A tyrosine stands out from a helical face of the target, a DUF4878 domain-containing protein from an unclassified Prevotella. Beside it lie a methionine and a valine, with charged and polar residues around them. The binder is a helical miniprotein of 64 residues. All structures and binding outcomes here are computed predictions, with no laboratory measurement behind them.

The target sequence, which may be one domain of the protein, is: MRNILFCAAFGLLAMGCSDKDPRDMAAEAAKAYYDSLMAGGYGFFVDGVYRSDSIPSSYRDQLVVNAKMYVYELKEEHNGVNDIRIVRSSADSVSKVTNVFLMLCFGDSVNEEIVVPMVEKDGKWLMK

The starting binder is: SKIRKFFKKYQGQFAELAEKAKSPEEAERIRKTGNETMSKLLDSGASFSEFQKALEDALKEFQQ

Predicted starting complex, target first:
Amino acid sequence: MRNILFCAAFGLLAMGCSDKDPRDMAAEAAKAYYDSLMAGGYGFFVDGVYRSDSIPSSYRDQLVVNAKMYVYELKEEHNGVNDIRIVRSSADSVSKVTNVFLMLCFGDSVNEEIVVPMVEKDGKWLMK
Amino acid sequence: SKIRKFFKKYQGQFAELAEKAKSPEEAERIRKTGNETMSKLLDSGASFSEFQKALEDALKEFQQ
């Protein structure tokens, strides 16, 4: 009886152990959205933007095309994106927005810093 | 950049055609055709000059 209880308690600790800072979680999510975008995951990127209401499928298709155009432009003008690095993140307790600063490292050796405002909804980090 | 300006011009022309459509169904068809044409060209890896020609040809179909 004691061994069964010990195994259950140990299993619960392993399953529920998470100590990540919300700012770090937001930063990792923002990087994942942009890594996916540069790898051709246009739908994943577009669906990662917070919206209070659903959007028509024709509008979503336009957003996917806009994402493709952005990546195409970076390929043509900068020889693509070689790496994306988290620079910092800053949480604003009033707005509940976490601003994640990413460095886009282009293939032509130019770097660009972007700011990705992030919000948490229903346990997911989304781009605002 | 000239690429960004071209893309905005193309999208604007299709948006204008959709605004002039005689029905919501025709407006939706115009938007869908614009998006599908752009998406196919972006997926094909077309050069920018090939892009310009193909998009101009697609627009002519709706302007006649």
């Amino acid at each position: 009886m004691r061994n069964i209880l010990f195994c259950a308690a140990f299993g619960l600790l392993a399953m529920g152990c998470s100590d990540k800072d919300p700012r770090d979680m937001a930063a990792e999510a923002a990087k994942a959205y942009y890594d996916s975008l540069m790898a051709g995951g246009y739908g994943f990127f577009v669906d990662g933007v917070y919206r209070s209401d659903s959007i028509p499928s024709s509008y979503r298709d336009q957003l996917v095309v806009n994402a493709k155009m952005y990546v195409y432009e970076l390929k043509e003008e900068h020889n693509g994106v070689n790496d994306i690095r988290i620079v910092r993140s800053s949480a604003d307790s009033v707005s509940k927005v976490t601003n994640v600063f990413l460095m886009l490292c282009f293939g032509d050796s130019v770097n660009e810093e972007i700011v990705v405002p992030m919000v948490e909804k229903d346990g997911k980090w989304l781009m605002k | 950049s000239k690429i960004r300006k071209f893309f905005k011009k193309y999208q604007g022309q299709f948006a204008e055609l959709a605004e002039k459509a005689k029905s919501p169904e025709e407006a939706e068809r115009i938007r869908k055709t614009g998006n599908e044409t752009m998406s196919k060209l972006l997926d094909s890896g077309a050069s920018f000059s090939e892009f310009q020609k193909a998009l101009e040809d697609a627009l002519k179909e709706f302007q006649q």

That tyrosine is the target's Y72, and at the start the binder's I3, F7, L42 and F51 gather around it. The binder's first helix also reaches target N66, M69 and E73, while its second runs past target V65, K68 and M69. Each step makes one or two substitutions in the current lead, the best design so far, which is initially the starting binder.

Q: If the starting binder acquires L42→V and A46→S, which way would binding move?

A: Downward, the prediction says. In the second helix, V42 still meets target K68, M69 and Y72, and in the following loop S46 keeps the backbone hydrogen bond to Y72. Binder Q11 loses touch with target M69, while I3 gains target E73 and F51 gains M69. The shorter valine may fill its space less well, but the two effects cannot be separated. Neither substitution is kept.

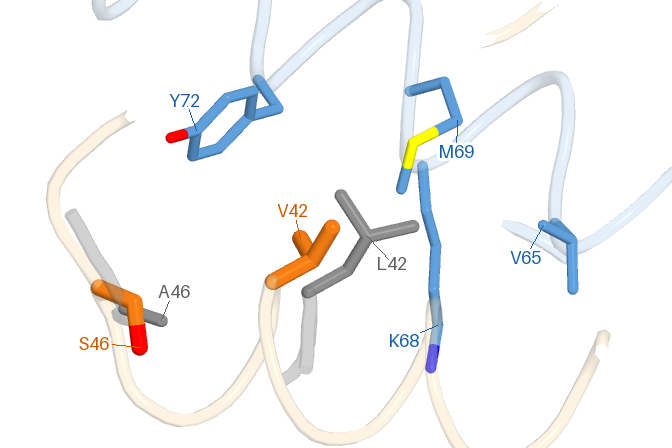
L42→V and A46→S near target V65, K68, M69 and Y72, with old side chains in gray, new ones in orange and target residues in blue. Here and below, any dashes link polar atoms that lie close in one sampled model; the description keeps to bonds found in a majority of the models.

Q: Would one expect the variant with F7→V and K8→E to bind less well than the current lead?

A: No, better binding is expected. Both positions are in the first helix. F7 lay against target M69 and Y72, whereas V7 touches only M69, and position 8 has no lasting contact either way. Binder R4 now reaches target M69 and R31 reaches target S58, although contacts with target E76 and E77 disappear. A smaller side chain may let the helix settle differently, or the charge reversal may help, so neither can take sole credit. Both enter the lead.

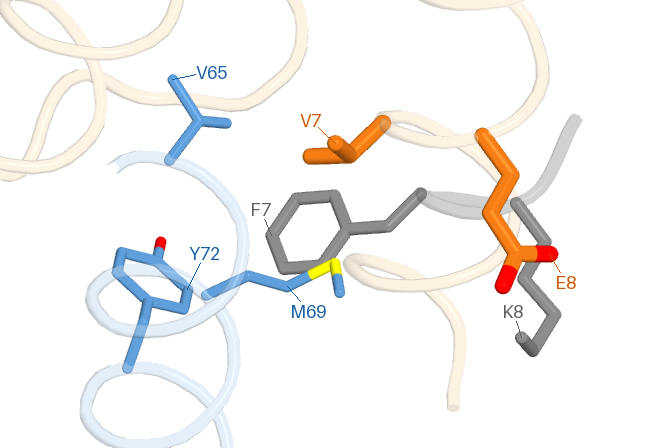
F7→V and K8→E, shown with target V65, M69 and Y72.

Q: Is L42→F tolerated without loss of affinity?

A: Yes, and predicted affinity even improves. Phenylalanine meets the same target residues as leucine: K68, M69 and Y72. Its broad, flat ring probably fits more closely against the tyrosine, the methionine and the hydrocarbon stem of the lysine. Binder D43 loses some packing against K68 but keeps its salt bridge. F42 is carried forward.

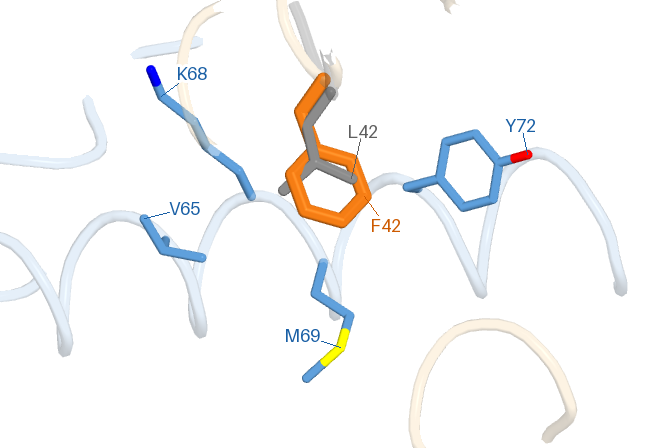
L42→F beside target V65, K68, M69 and Y72.

Q: How would D43→S change the binder's engagement with the target?

A: It greatly weakens the modelled engagement. D43, in the second helix, forms a salt bridge with target K68. Serine still hydrogen-bonds to that lysine, and binder F42 picks up target V65, but the opposing charge is gone. A neutral hydrogen bond appears to be a poor replacement for this ion pair, and D43 stays.

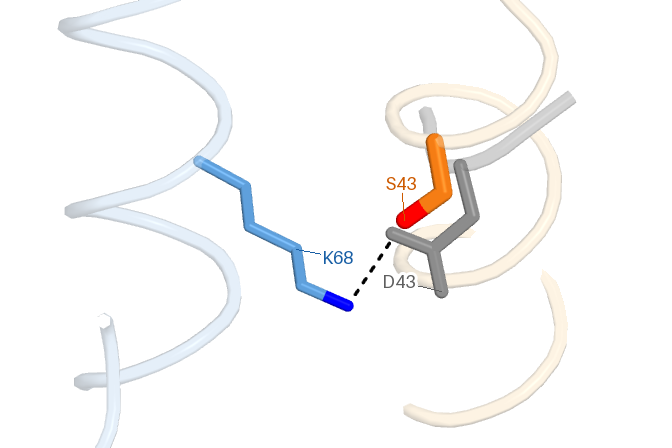
D43→S opposite target K68.

Q: Is the Q11→R variant better, worse or the same as the current lead?

A: About the same, by prediction. From the first helix, Q11 rests against target Q62 and hydrogen-bonds to target N66. Arginine does both and adds a hydrogen bond to the backbone of Q62. Elsewhere, binder F42 gains target V65 and R4 loses packing against target E73. The extra bond brings no net benefit, so the lead keeps Q11.

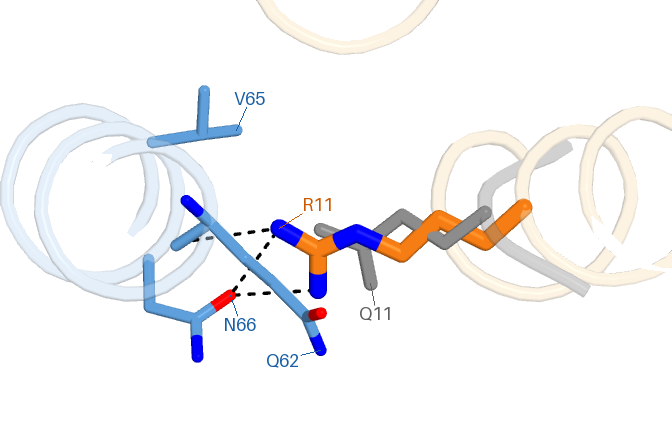
Q11→R with target Q62, V65 and N66.

Q: Would S44→Q count as an affinity-maturing change?

A: No, computed affinity stays about flat. Neither side chain at this second-helix position makes sustained contact with the target, which may explain why one polar residue serves as well as the other. Binder F42 gains target V65 and A46 regains a backbone hydrogen bond to target Y72, without evident advantage. The substitution is not adopted.

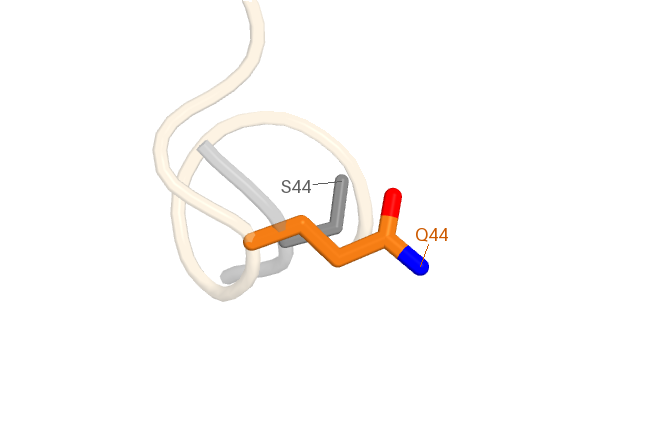
S44→Q, with no target residue close enough to draw.

Q: Suppose the current lead acquires N35→D. Where does binding go?

A: Most likely far downward. N35, in the second helix, hydrogen-bonds to the backbone of target S58 and nestles against target D61 and Q62. Aspartate only grazes this area, and binder R31 also loses S58. Although similar in shape, aspartate lacks the amide's hydrogen-bond donor and brings a negative charge near D61, and either difference could explain the drop. N35 stays.

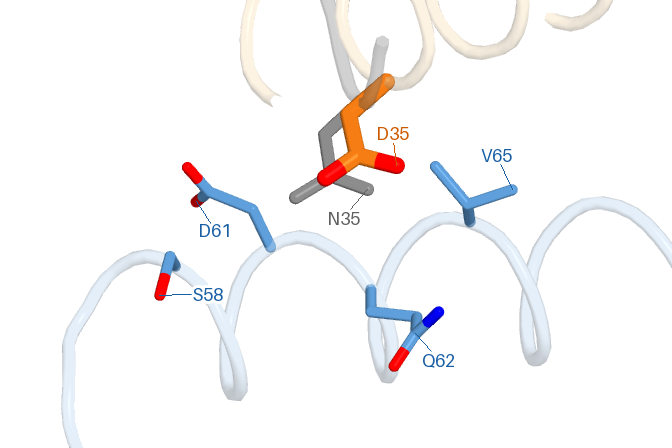
N35→D facing target S58, D61, Q62 and V65.

Q: Should one anticipate weaker binding from S39→F than from the current lead?

A: Yes, much weaker binding is anticipated. The small serine in the second helix hydrogen-bonds to target K68. Phenylalanine gives up that bond and spreads across target D61, V64, V65 and K68. It touches more of the target, but probably crowds the interface and covers charged groups without offering them a polar partner. The lead retains S39.

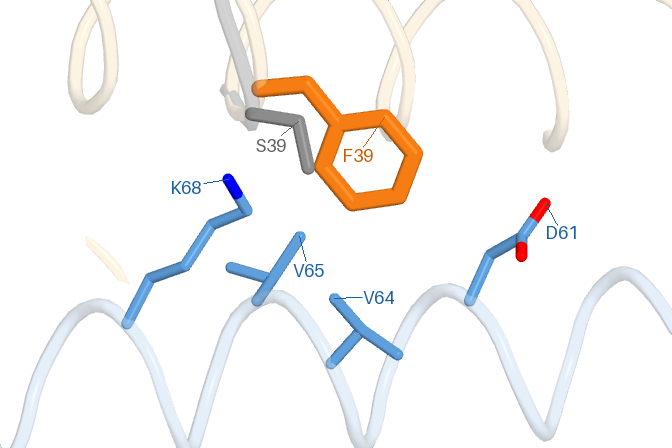
S39→F against target D61, V64, V65 and K68.

Q: Can the binder take A46→I without losing affinity?

A: No, affinity is predicted to fall. In the current lead this loop residue has no persistent target contact, and isoleucine makes none either. Binder K32 even gains contacts with target S57 and S58 and a salt bridge to target D61. The contacts do not explain the loss, though a branched side chain might suit the loop poorly. A46 stays.

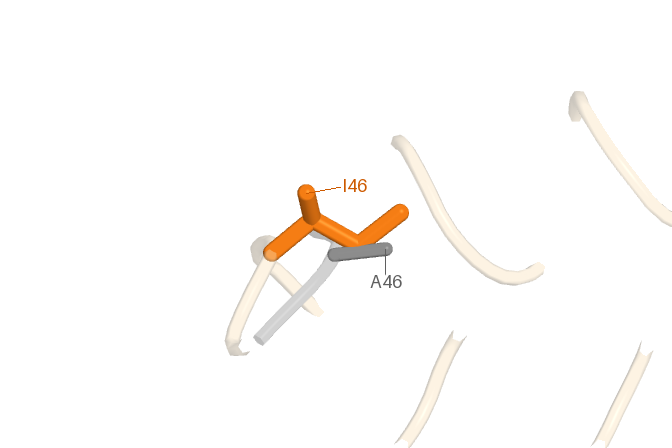
A46→I, with no target residue within drawing range.

Q: What would I3→E do to engagement with the target?

A: It weakens engagement sharply in the prediction. Near the start of the first helix, I3 leans on target Y72 and E73. Glutamate keeps only Y72, and it probably suffers from placing a charge where a hydrophobic group sat, close to the like charge of E73. New links from binder E28 to target S58 and from binder K32 to target D61 do not compensate. I3 is retained.

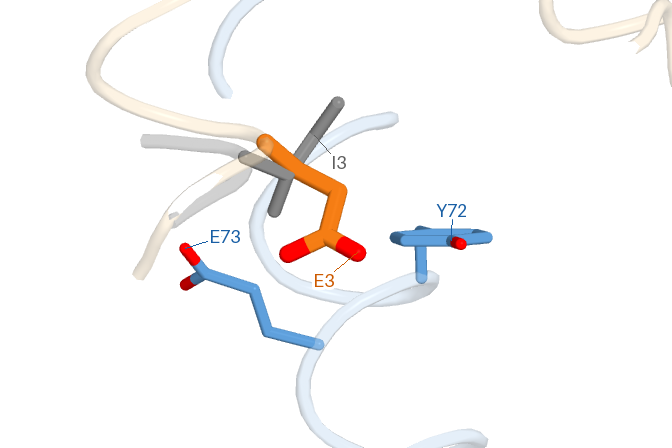
I3→E next to target Y72 and E73.

Q: Does the N35→Y variant bind better, worse or the same compared with the current lead?

A: Far worse, as modelled. Tyrosine lies across target S58, D61, Q62 and V65 and hydrogen-bonds to Q62, but the bond to the S58 backbone is lost. Binder K32 gains a salt bridge to target D61, while S39 loses its hydrogen bond to target K68. The ring may be too large to leave the second helix seated as before. With aspartate also faring badly, both size and hydrogen bonding seem to matter, and N35 remains.

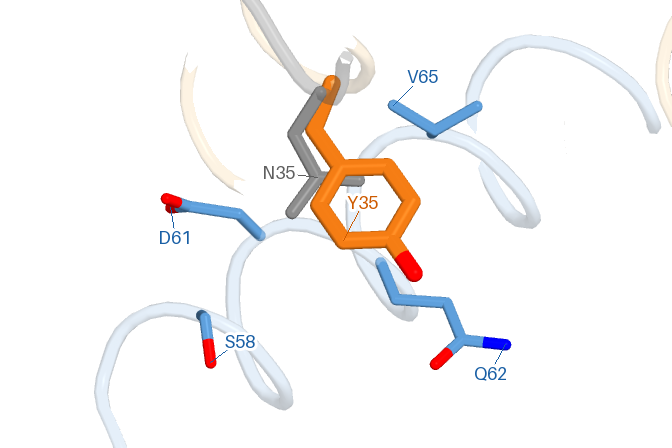
N35→Y among target S58, D61, Q62 and V65.

Q: Does M38→W mature affinity?

A: No, it severely erodes predicted affinity. M38 extends from the second helix onto target V65. With tryptophan, the complex cannot be modelled reliably, so there are no new contacts to interpret. Plausibly the rigid double ring does not fit a space that a slim, flexible methionine can occupy. The lead keeps M38.

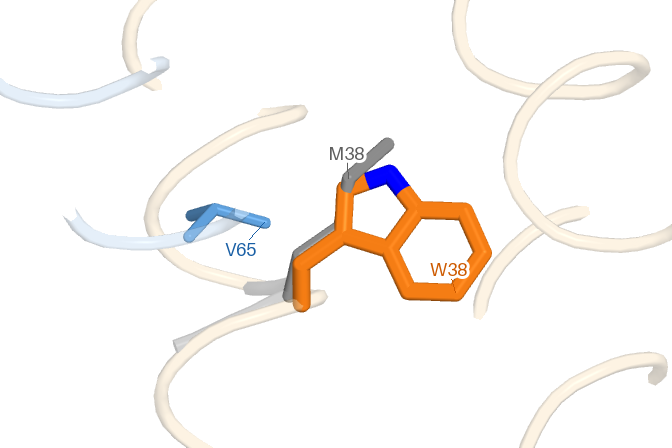
M38→W near target V65.

Q: With Q11→S and F42→W together, in which direction would binding move?

A: Steeply downward, most likely. In the lead, Q11 engages target Q62 and N66, and F42 engages target K68, M69 and Y72. The variant yields no trustworthy bound arrangement. Serine may be too short to reach its partners, tryptophan may be too bulky, or both, and this step cannot tell which. Both are discarded.

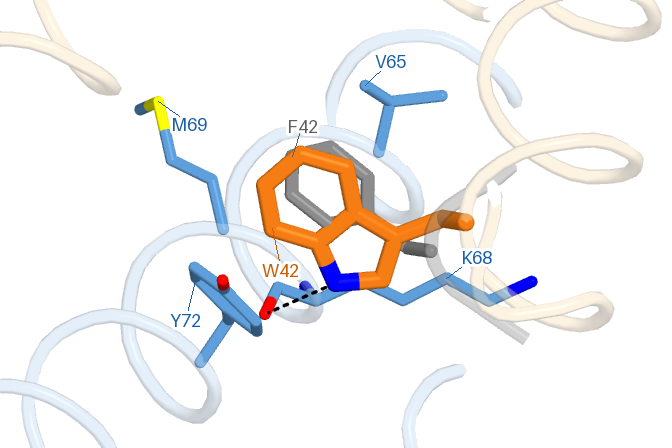
F42→W, shown with target V65, K68, M69 and Y72.

Q: Would the Q11→K variant be expected to bind less well than the current lead?

A: Yes, weaker binding is expected. Lysine keeps glutamine's contact with target Q62 and its hydrogen bond to target N66, so the contacts leave the decline unexplained. Positive charge alone is an unlikely cause, since arginine did about as well as glutamine. Perhaps their flat end groups suit these target amides better than lysine's compact tip. Q11 stays.

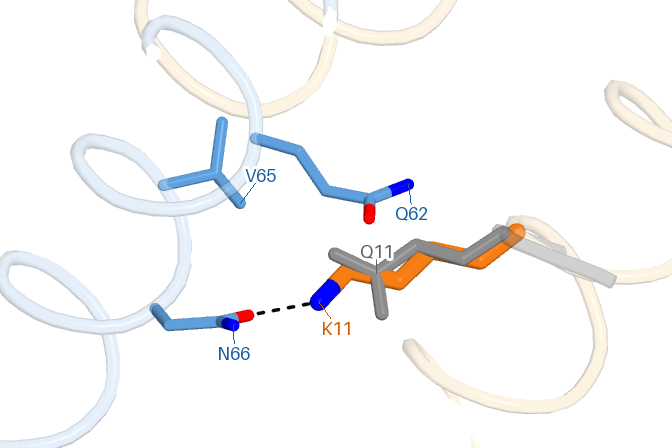
Q11→K beside target Q62, V65 and N66.

Q: Is affinity preserved with F6→L?

A: Yes, and it is even predicted to rise. Neither phenylalanine nor leucine at this first-helix position holds a contact with the target, so any benefit is presumably indirect. Leucine favors helices and may sit better within the binder itself, but the interface offers no explanation. L6 joins the lead.

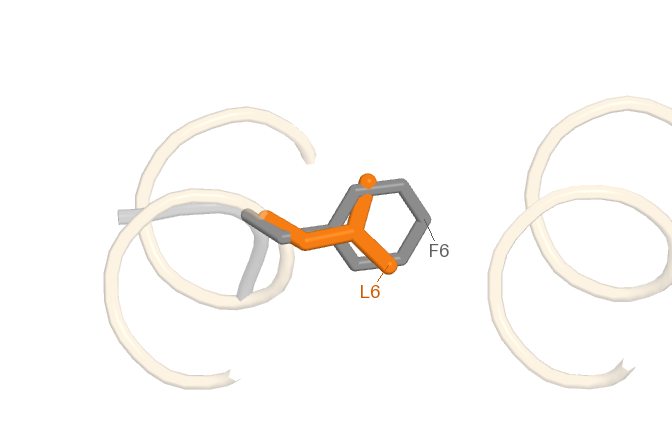
F6→L, with no target residue near enough to show.

Q: How would F42→L alter the binder's engagement with the target?

A: It weakens the computed engagement. The original leucine again touches target K68, M69 and Y72, just as phenylalanine does. This mirrors the earlier L42→F step, now with L6 present, and supports the idea that the ring fits these same partners better. F42 is retained.

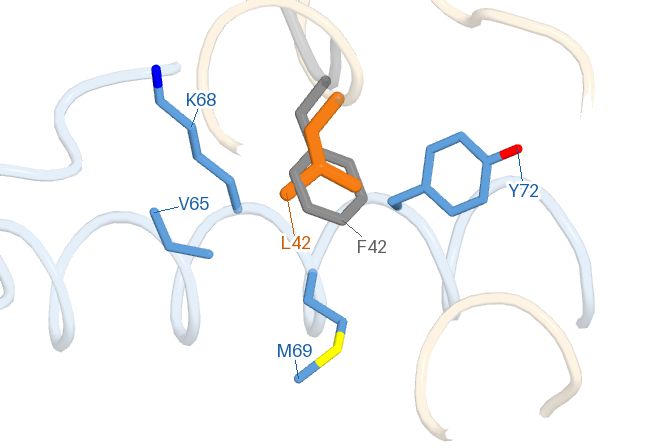
F42→L with target V65, K68, M69 and Y72.

Q: Now that the lead carries L6, is N35→D better, worse or the same?

A: Worse by prediction, though the drop is smaller than before. Aspartate touches target D61 but loses target Q62 and the hydrogen bond to the backbone of target S58. The likely reasons are again the missing donor and the neighboring negative charge. The lead keeps N35.

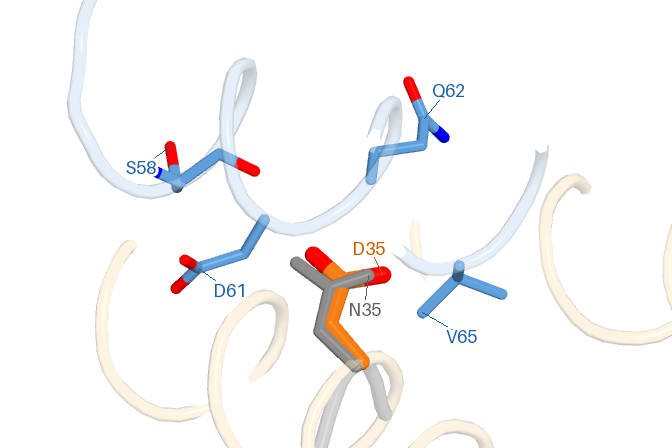
N35→D near target S58, D61, Q62 and V65.

Q: Would F42→M be considered affinity-maturing?

A: No, modelled affinity erodes badly. Methionine still reaches target K68 and M69 but lets go of Y72, and binder N35 loses its contact with target Q62. Being hydrophobic is apparently not enough here: leucine, which keeps the tyrosine contact, gives up less than methionine does. F42 stays.

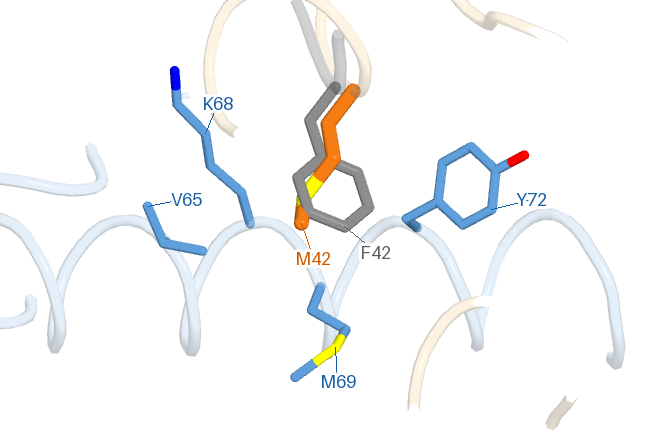
F42→M alongside target V65, K68, M69 and Y72.

Q: If the current lead acquires E28→L, which way does binding move?

A: Probably nowhere; it stays about flat. From the second helix, E28 only brushes target S57 and S58, and leucine only brushes S58. The position seems too peripheral for this exchange of a charged side chain for a hydrophobic one to matter. The substitution is not kept.

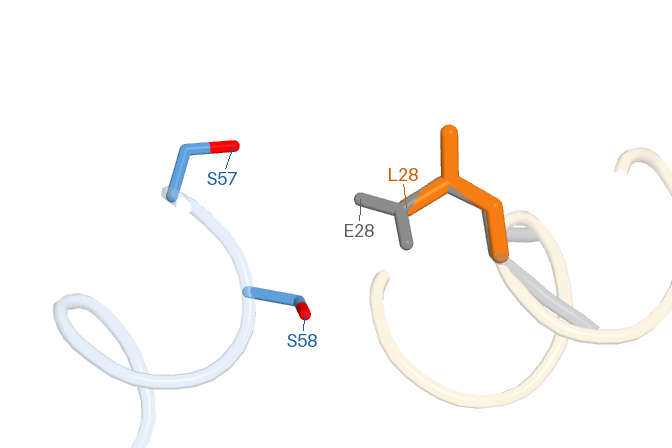
E28→L near target S57 and S58.

The best design overall carries F6→L, F7→V, K8→E and L42→F. It is predicted to bind far better than the starting binder, and its interface is modelled with confidence.

Its sequence is: SKIRKLVEKYQGQFAELAEKAKSPEEAERIRKTGNETMSKLFDSGASFSEFQKALEDALKEFQQ

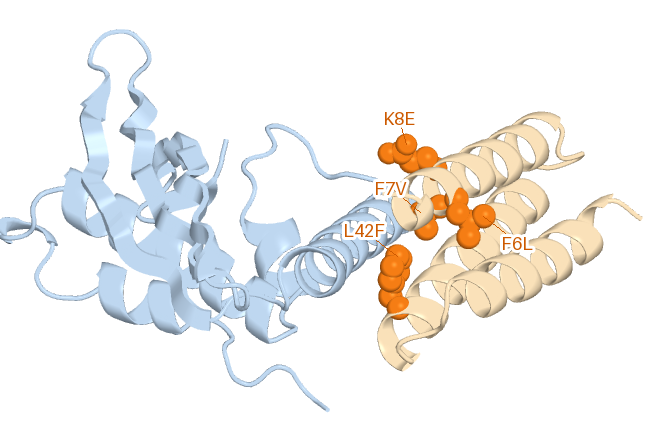
The final complex, with the target in pale blue, the binder in pale orange and side chains that differ from the start as orange spheres.

Q: What does this target want from a binder?

A: The predictions favor closely fitted hydrophobic side chains over the target's V65, M69 and Y72. Binder position 42 does best with phenylalanine, which spans target K68, M69 and Y72. Around it, I3 covers Y72, V7 meets M69 and M38 meets V65, although V7 was tested only together with E8. Away from the interface, leucine is preferred to phenylalanine at position 6.

At the rim, they favor specific polar partners. Target K68 is best served by the negative charge of binder D43 and the small hydroxyl of S39. Binder N35 offers a compact, neutral amide to the backbone of target S58, and glutamine or arginine at position 11 suits target Q62 and N66. Binder S1 and R4 pair with target E73, though neither was varied.

They disfavor acidic residues at binder positions 3 and 35, near the target's E73 and D61, and large rings at 35, 38 and 39. Leucine or methionine at 42, serine at 43, lysine at 11 and isoleucine at 46 also cost predicted affinity. On this surface, matching size and charge appears to count for more than adding contacts.